The binder covers a target surface made of a short helix rich in nonpolar side chains, the strands beside it and several loops, with arginines around the edge. The target is a bacterial Pleckstrin homology domain-containing protein from Microbacteriaceae, or possibly one domain of it.

Target sequence: MSNRNTLVIDGDLLRVRPRGLDRFWCFRRELAVPLASISEVRVLPKKGVARGLRTLGLDLGFKISGTYYAEGSVNFWNYRAAGPLLAITLAPAQEGFTHLFLSVGDPEELRERIEKARAARR

The starting design, a three-helix minibinder of 88 residues: DEEEEEEELREFYLYFSKNMKRLKELKEKGDEEGFYKVISEIKSHSEGVAYLIEEGLIDDEEIREAAHLFYEMMEKFLKEAEELLKEN

A model of the two together, with the target as the first chain:
């Protein structure tokens, strides 16, 4: 499991922090989104997600970071093979991003934690 | 973390090394389309980084320094690829 992002639930926010040099390719130390803006959280295999076109960032095949456009939406990627990714859908979009596609240490554990936090604040 | 960043840099050096070997193989096979596809991908990344640097769109000093490093690595690769073409 590639752990390329630290996720912190901080009050009403989910804070996504790319690790190491991924901060450069993601052009930020943190992306913070309101829990209320999260409409869906899933764990998906990489092959089940259309990456789309790179607008700005890095695509080495095994590593995908930055800003990508697919199927009418602008999406945030920070993924390193292999394994599934955590897919977070935002409605409304946050900082222009509709989807976040993230490599994390334990995607199912994080999905459950985010779902519990969302439920607690509904 | 310095150890994590050193490993990440090593990955980039390996990536460029593998692609230079790939370029040599593609040249030997006469696969021009494959050769320029490799060049195009790295050139696209280099142009993106150059844009960020030129437009001052990177706020963090450490990230700006990394941007210059990656730009120089990509430009070195592209120059080596150009020299490879001249060997014909």
């Amino acid at each position: 499991m590639s752990n390329r992002n630290t996720l912190v639930i901080d009050g009403d926010l989910l804070r996504v922090r790319p690790r190491g040099l991924d901060r450069f390719w993601c052009f930020r130390r943190e992306l913070a989104v309101p829990l209320a803006s999260i409409s869906e959280v899933r764990v998906l295999p990489k092959k089940g997600v259309a990456r789309g076109l790179r607008t700005l960032g890095l695509d080495l095949g095994f590593k995908i970071s930055g800003t990508y456009y697919a199927e009418g939406s602008v999406n945030f990627w920070n993924y390193r093979a292999a394994g599934p990714l955590l897919a977070i859908t935002l409605a409304p979009a946050q900082e222009g991003f509709t989807h976040l596609f993230l490599s994390v240490g334990d995607p199912e554990e994080l999905r459950e934690r985010i779902e519990k936090a969302r439920a607690a604040r509904r | 973390d310095e150890e994590e960043e050193e490993e990440e840099l090593r990955e980039f050096y390996l990536y460029f090394s593998k692609n230079m070997k790939r370029l040599k193989e593609l040249k030997e096979k006469g696969d021009e389309e494959g050769f320029y596809k490799v060049i195009s991908e790295i050139k696209s990344h280099s142009e993106g980084v150059a844009y960020l640097i030129e437009e001052g769109l990177i706020d963090d000093e450490e990230i700006r320094e990394a941007a210059h490093l990656f730009y120089e690595m990509m430009e070195k690769f592209l120059k080596e690829a150009e020299e490879l073409l001249k060997e014909n």

Every structure and binding effect here is computed, and none is measured. Each variant is built on and compared with the incumbent, the best design so far.

## Variant 1

What does S44E do in the binder's second helix?

Result: It is predicted to be harmful. Binder Ser44 hydrogen-bonds to target Arg54. Glutamate could in principle pair with that arginine, but the variant has no reliable docked pose, so the longer side chain may not fit.

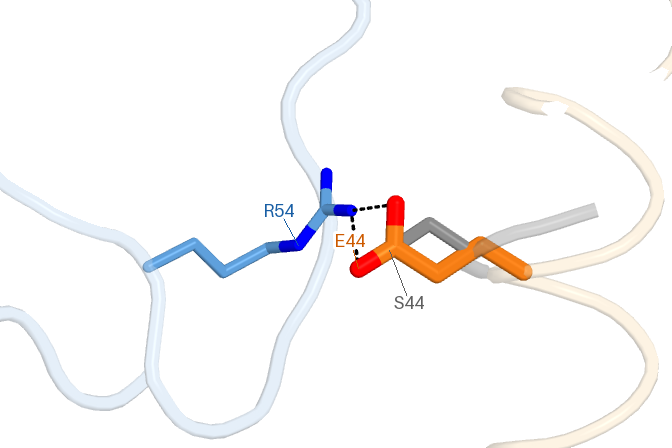
S44E beside target Arg54, with the old side chain gray, the new one orange and target residues blue. The close-ups each come from a single predicted structure, whose polar contacts are dashed; the text goes by what most predictions agree on, which may be fewer bonds.

## Variant 2

How does F70M fare in the third helix?

Result: The variant underperforms in silico. Binder Phe70 rests against target Leu21, Phe24 and Trp25, and with methionine the placement becomes uncertain. A flexible chain probably fills this patch less well than a flat ring.

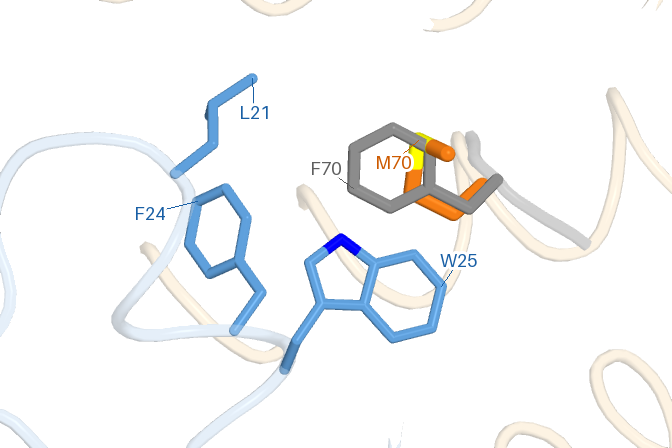
F70M with target Leu21, Phe24 and Trp25.

## Variant 3

What follows from E11Q in the first helix?

Result: Predicted binding weakens. Binder Glu11 forms a salt bridge with target Arg80. Glutamine is similar in size but neutral, and no dependable pose emerges, which suggests that the charge matters.

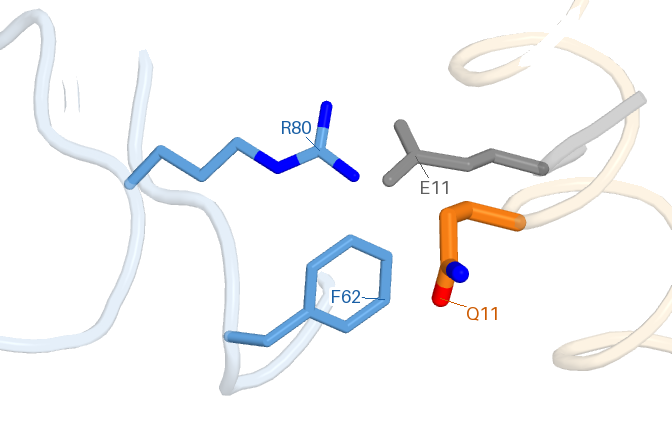
E11Q with target Phe62 and Arg80.

## Variant 4

And F12Y, one position along?

Result: This is a better predicted binder, and it becomes the incumbent. Binder Phe12 packs against target Trp25, Leu58 and Leu60. Tyrosine keeps both leucine contacts and hydrogen-bonds to Trp25, a plausible source of the gain, although binder Leu52 loses touch with target Leu56.

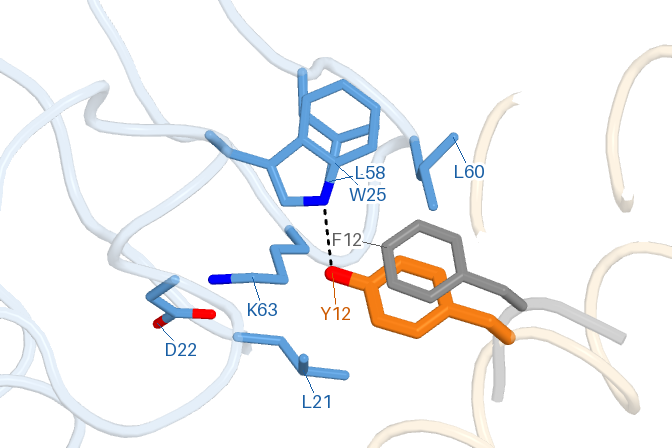
F12Y among target Leu21, Asp22, Trp25, Leu58, Leu60 and Lys63.

## Variant 5

What is the effect of V49L in the second helix?

Result: The variant is predicted to bind more weakly. Binder Val49 touches target Phe24 and Trp25, while leucine keeps only Trp25. Binder Met74 gains Trp25 and binder Ile63 loses target Arg23, as if the extra bulk shifts the fit.

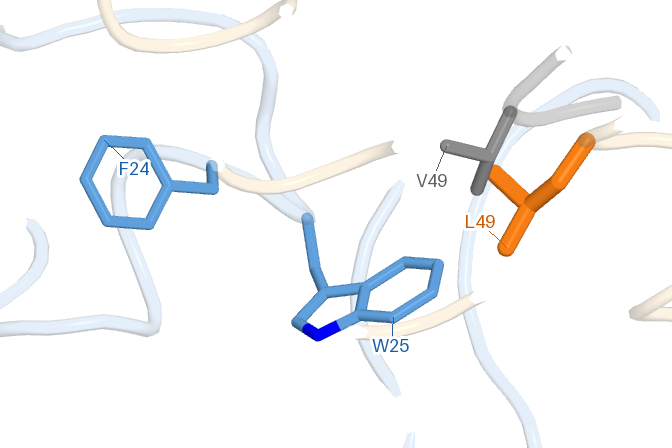
V49L with target Phe24 and Trp25.

## Variant 6

How do E8D and H45N, in the first and second helices, act together?

Result: The pair is predicted to be harmful. Binder Asp8 retains the contacts of Glu8, including a salt bridge to target Arg4. Binder Asn45 hydrogen-bonds to target Arg54 but gives up histidine's packing against Arg54 and Leu58 and its bond to the Asp59 backbone. Those losses may be the cost, but neither mutation is tested alone.

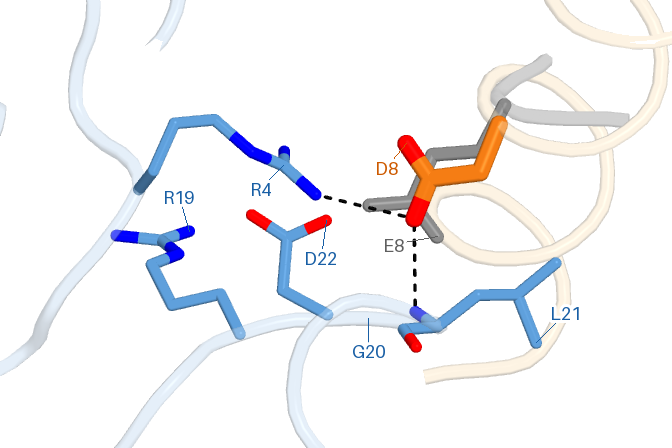
E8D with target Arg4, Arg19, Gly20, Leu21 and Asp22.

## Variant 7

What comes of E41R, a charge reversal in the second helix?

Result: It outperforms the incumbent in silico and replaces it. Binder Glu41 has no lasting target contact, whereas arginine hydrogen-bonds to the backbone of target Asp59. A positive charge probably suits that acidic neighbor too. Binder His45 now packs against Asp59, and binder Tyr12 against target Phe62.

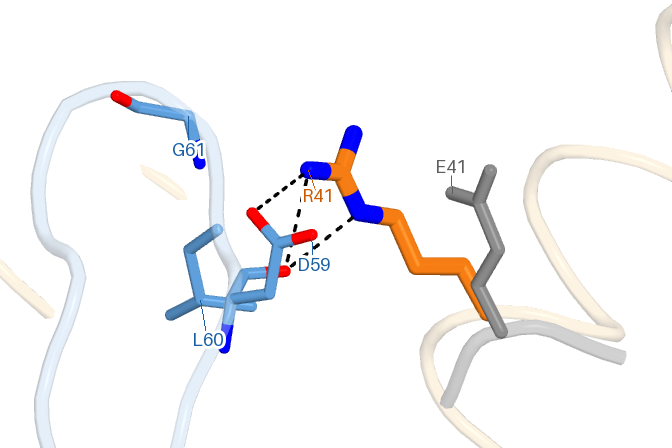
E41R with target Asp59, Leu60 and Gly61.

## Variant 8

What happens with E4I and E11L in the first helix?

Result: The variant is a far poorer predicted binder. Binder Glu4 forms salt bridges with target Arg4 and Arg19, and binder Glu11 with target Arg80. Nonpolar replacements can make none of these, and the model finds no trustworthy pose. Each mutation's share is unknown.

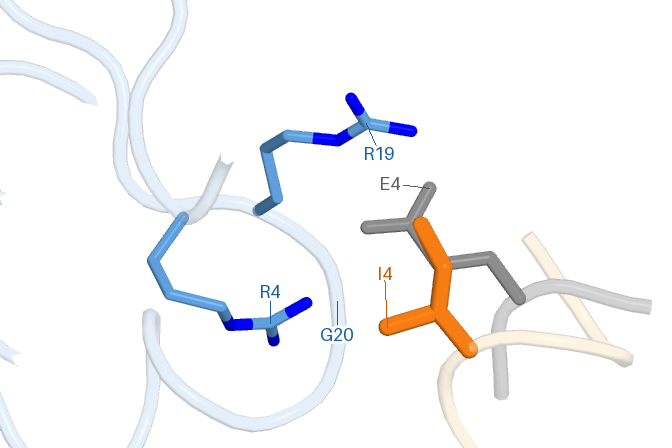
E4I with target Arg4, Arg19 and Gly20.

## Variant 9

Where does E8Y leave the design?

Result: It is predicted to bind much more weakly. Binder Glu8 pairs with target Arg4, packs against Gly20 and Leu21, and hydrogen-bonds to the Leu21 backbone. Tyrosine only grazes Leu21. Losing these contacts apparently outweighs any relief from repulsion by nearby target Asp22.

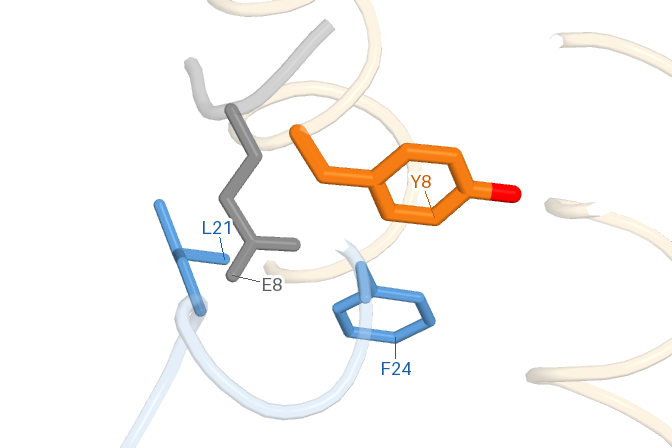
E8Y with target Leu21 and Phe24, the old binder laid onto the new pose.

## Variant 10

How does the design respond to E5I and G48Q, in the first and second helices?

Result: The combination is predicted to be helpful, and both mutations are kept. Binder Ile5 rests against target Leu21, as Glu5 does. Where binder Gly48 has no stable contact, glutamine hydrogen-bonds to target Arg54 and the backbones of Thr55 and Gly57, and packs against Leu56. An amide, both donor and acceptor, suits exposed backbone, though its contribution is not isolated.

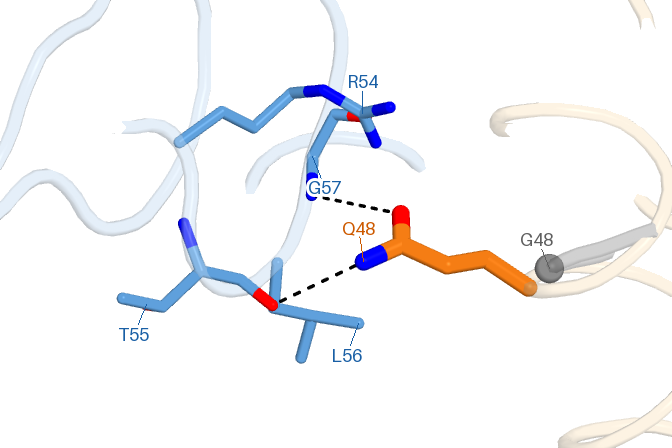
G48Q with target Arg54, Thr55, Leu56 and Gly57.

## Variant 11

What about E11R in the first helix, with L52V in the second?

Result: This variant underperforms in silico by a wide margin. Binder Arg11 replaces the salt bridge to target Arg80 with two positive charges close together. Binder Val52 touches target Phe24 and Phe27, as leucine does. Repulsion is the likelier cause, in keeping with E11Q, but the smaller valine could contribute.

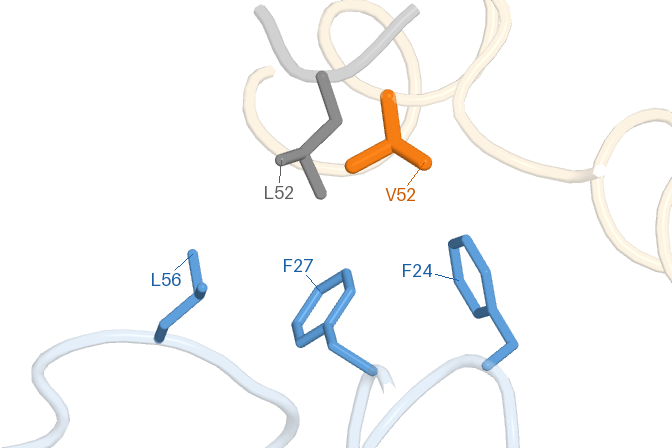
L52V with target Phe24, Phe27 and Leu56.

## Variant 12

What does A67G change in the third helix?

Result: Predicted binding tightens, and the mutation is carried forward. Binder Ala67 packs against target Phe24, which glycine scarcely reaches. Binder Met74 gains target Trp25, while binder Tyr12 picks up target Phe62 and loses its hydrogen bond to Trp25. Removing the methyl may let the surfaces settle differently, but the contacts offer no clear explanation.

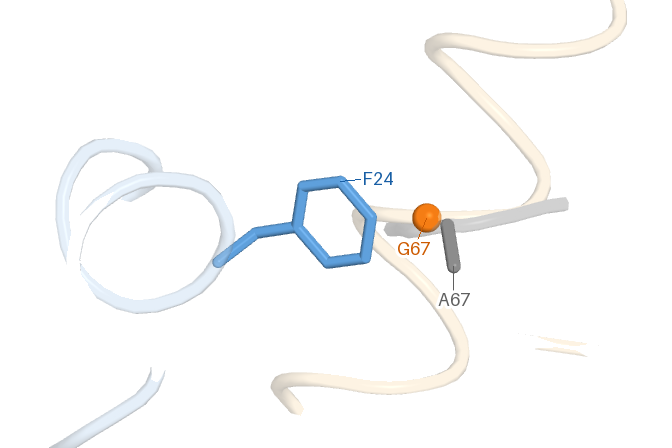
A67G beside target Phe24.

## Variant 13

How does Y15S play out in the first helix?

Result: The mutation is predicted to be harmful. Binder Tyr15 lies against target Leu60 and Phe62, and serine makes only marginal contact with either. Binder Tyr12 regains its bond to target Trp25 but loses Phe62. The lost nonpolar packing probably explains the decline.

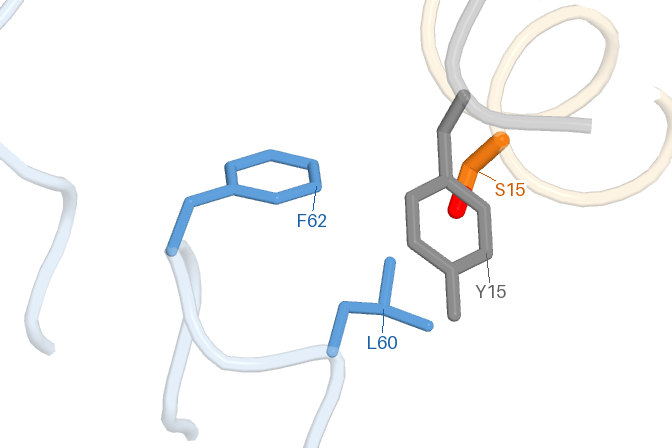
Y15S with target Leu60 and Phe62.

## Variant 14

And Y15F, together with V49A in the second helix?

Result: A better predicted binder emerges and takes over as incumbent. Binder Phe15 keeps target Leu60 and Phe62, and binder Ala49 keeps target Phe24 and Trp25. Binder Tyr51, Leu52 and Ile53 gain target Leu56, Trp25 and Phe24, respectively, although binder Arg41 loses a salt bridge to target Asp59. Alanine may let the helix sit closer, but the credit belongs to the pair.

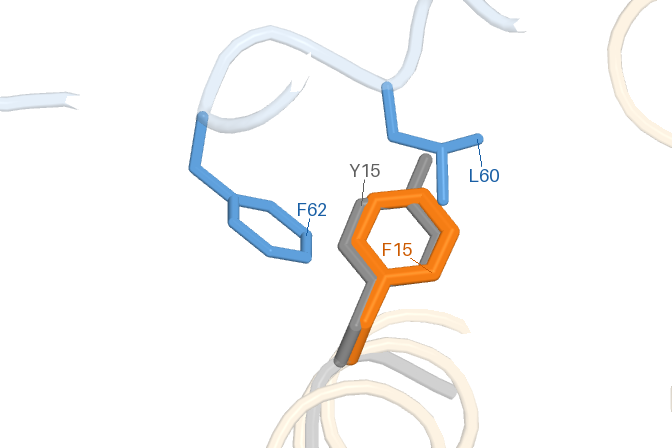
Y15F with target Leu60 and Phe62.

## Variant 15

What do H45N and I58W, in the second helix and the following loop, do together?

Result: They are predicted to weaken binding. Binder Ile58 packs against target Phe24 and Phe27, while tryptophan finds no consistent contact. Binder Asn45 keeps target Leu58 and the Asp59 backbone bond, and trades packing against Arg54 for a hydrogen bond. Binder Gln48 loses its own bond to Arg54, and binder Arg41 its bond to the Asp59 backbone. Either mutation could be responsible.

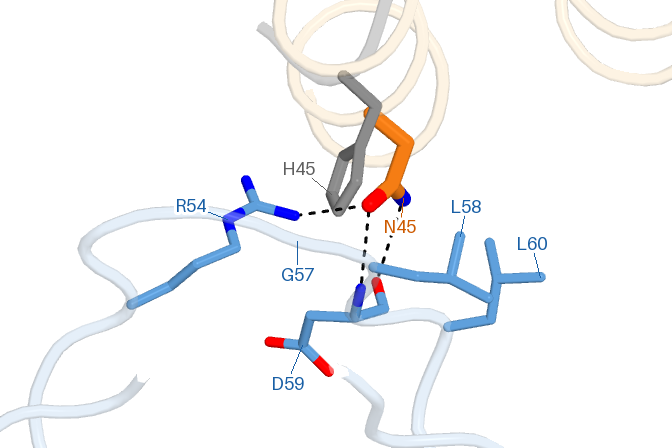
H45N with target Arg54, Gly57, Leu58, Asp59 and Leu60.

## Variant 16

What is the outcome of S46A and E80K, in the second and third helices?

Result: The pair is predicted to be harmless, with about the same binding, and the incumbent stays. Neither binder position has a steady target contact before or after, which probably explains the indifference.

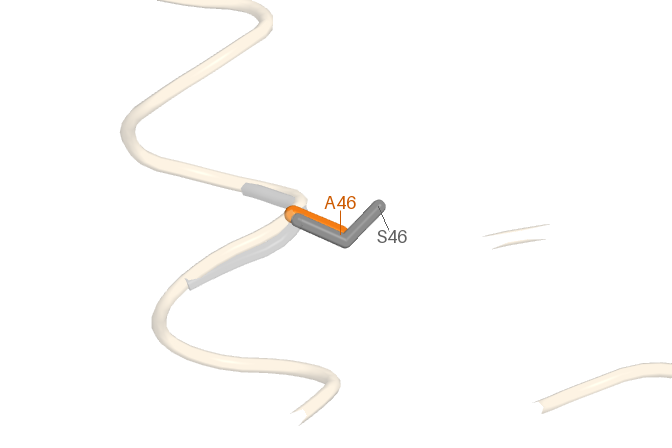
S46A, with no target residue close enough to be drawn.

## The final design

The overall best is variant 14, which carries E5I, F12Y, Y15F, E41R, G48Q, V49A and A67G. It is a far better predicted binder than the start, and its interface is modelled with confidence.

Final sequence: DEEEIEEELREYYLFFSKNMKRLKELKEKGDEEGFYKVISRIKSHSEQAAYLIEEGLIDDEEIREAGHLFYEMMEKFLKEAEELLKEN

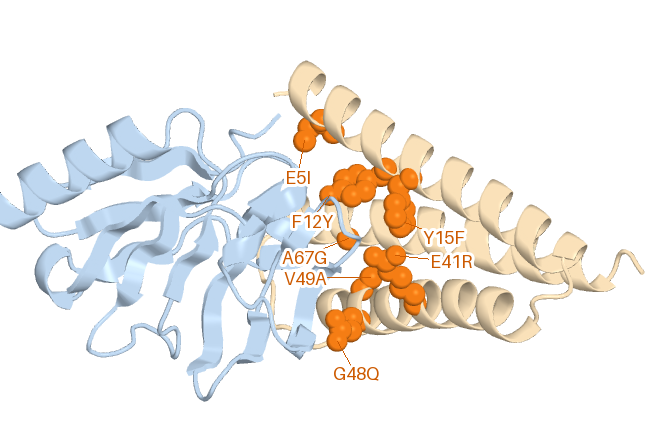
The final complex, with the target pale blue, the binder pale orange and side chains that differ from the start as orange spheres.

## What the target wants

The predictions favor nonpolar cover over target Leu21, Phe24, Trp25 and Phe27, supplied chiefly by binder Phe70, Leu52, Ile58 and Ile63, with small residues at binder positions 49 and 67. They also favor aromatic rings at binder positions 12 and 15, against target Leu58, Leu60 and Phe62.

Along the target stretch from Arg54 to Leu60, the preferred design offers hydrogen bonds from binder Arg41, Ser44, His45 and Gln48, many of them to backbone. At the rim, acidic binder residues at positions 4, 8 and 11 meet target Arg4, Arg19 and Arg80. Binder Asp60 and Glu62 pair with target Arg29, and Glu62 with Arg23 too, though neither is varied here.

In the binder, the predictions argue against removing the negative charge at 8 or 11, replacing the ring at 15 with serine or at 70 with methionine, and putting leucine at 49. They also disfavor glutamate at 44, so a nearby target arginine does not by itself justify an acid. Asparagine at 45 and tryptophan at 58 look doubtful, but appear only alongside other mutations.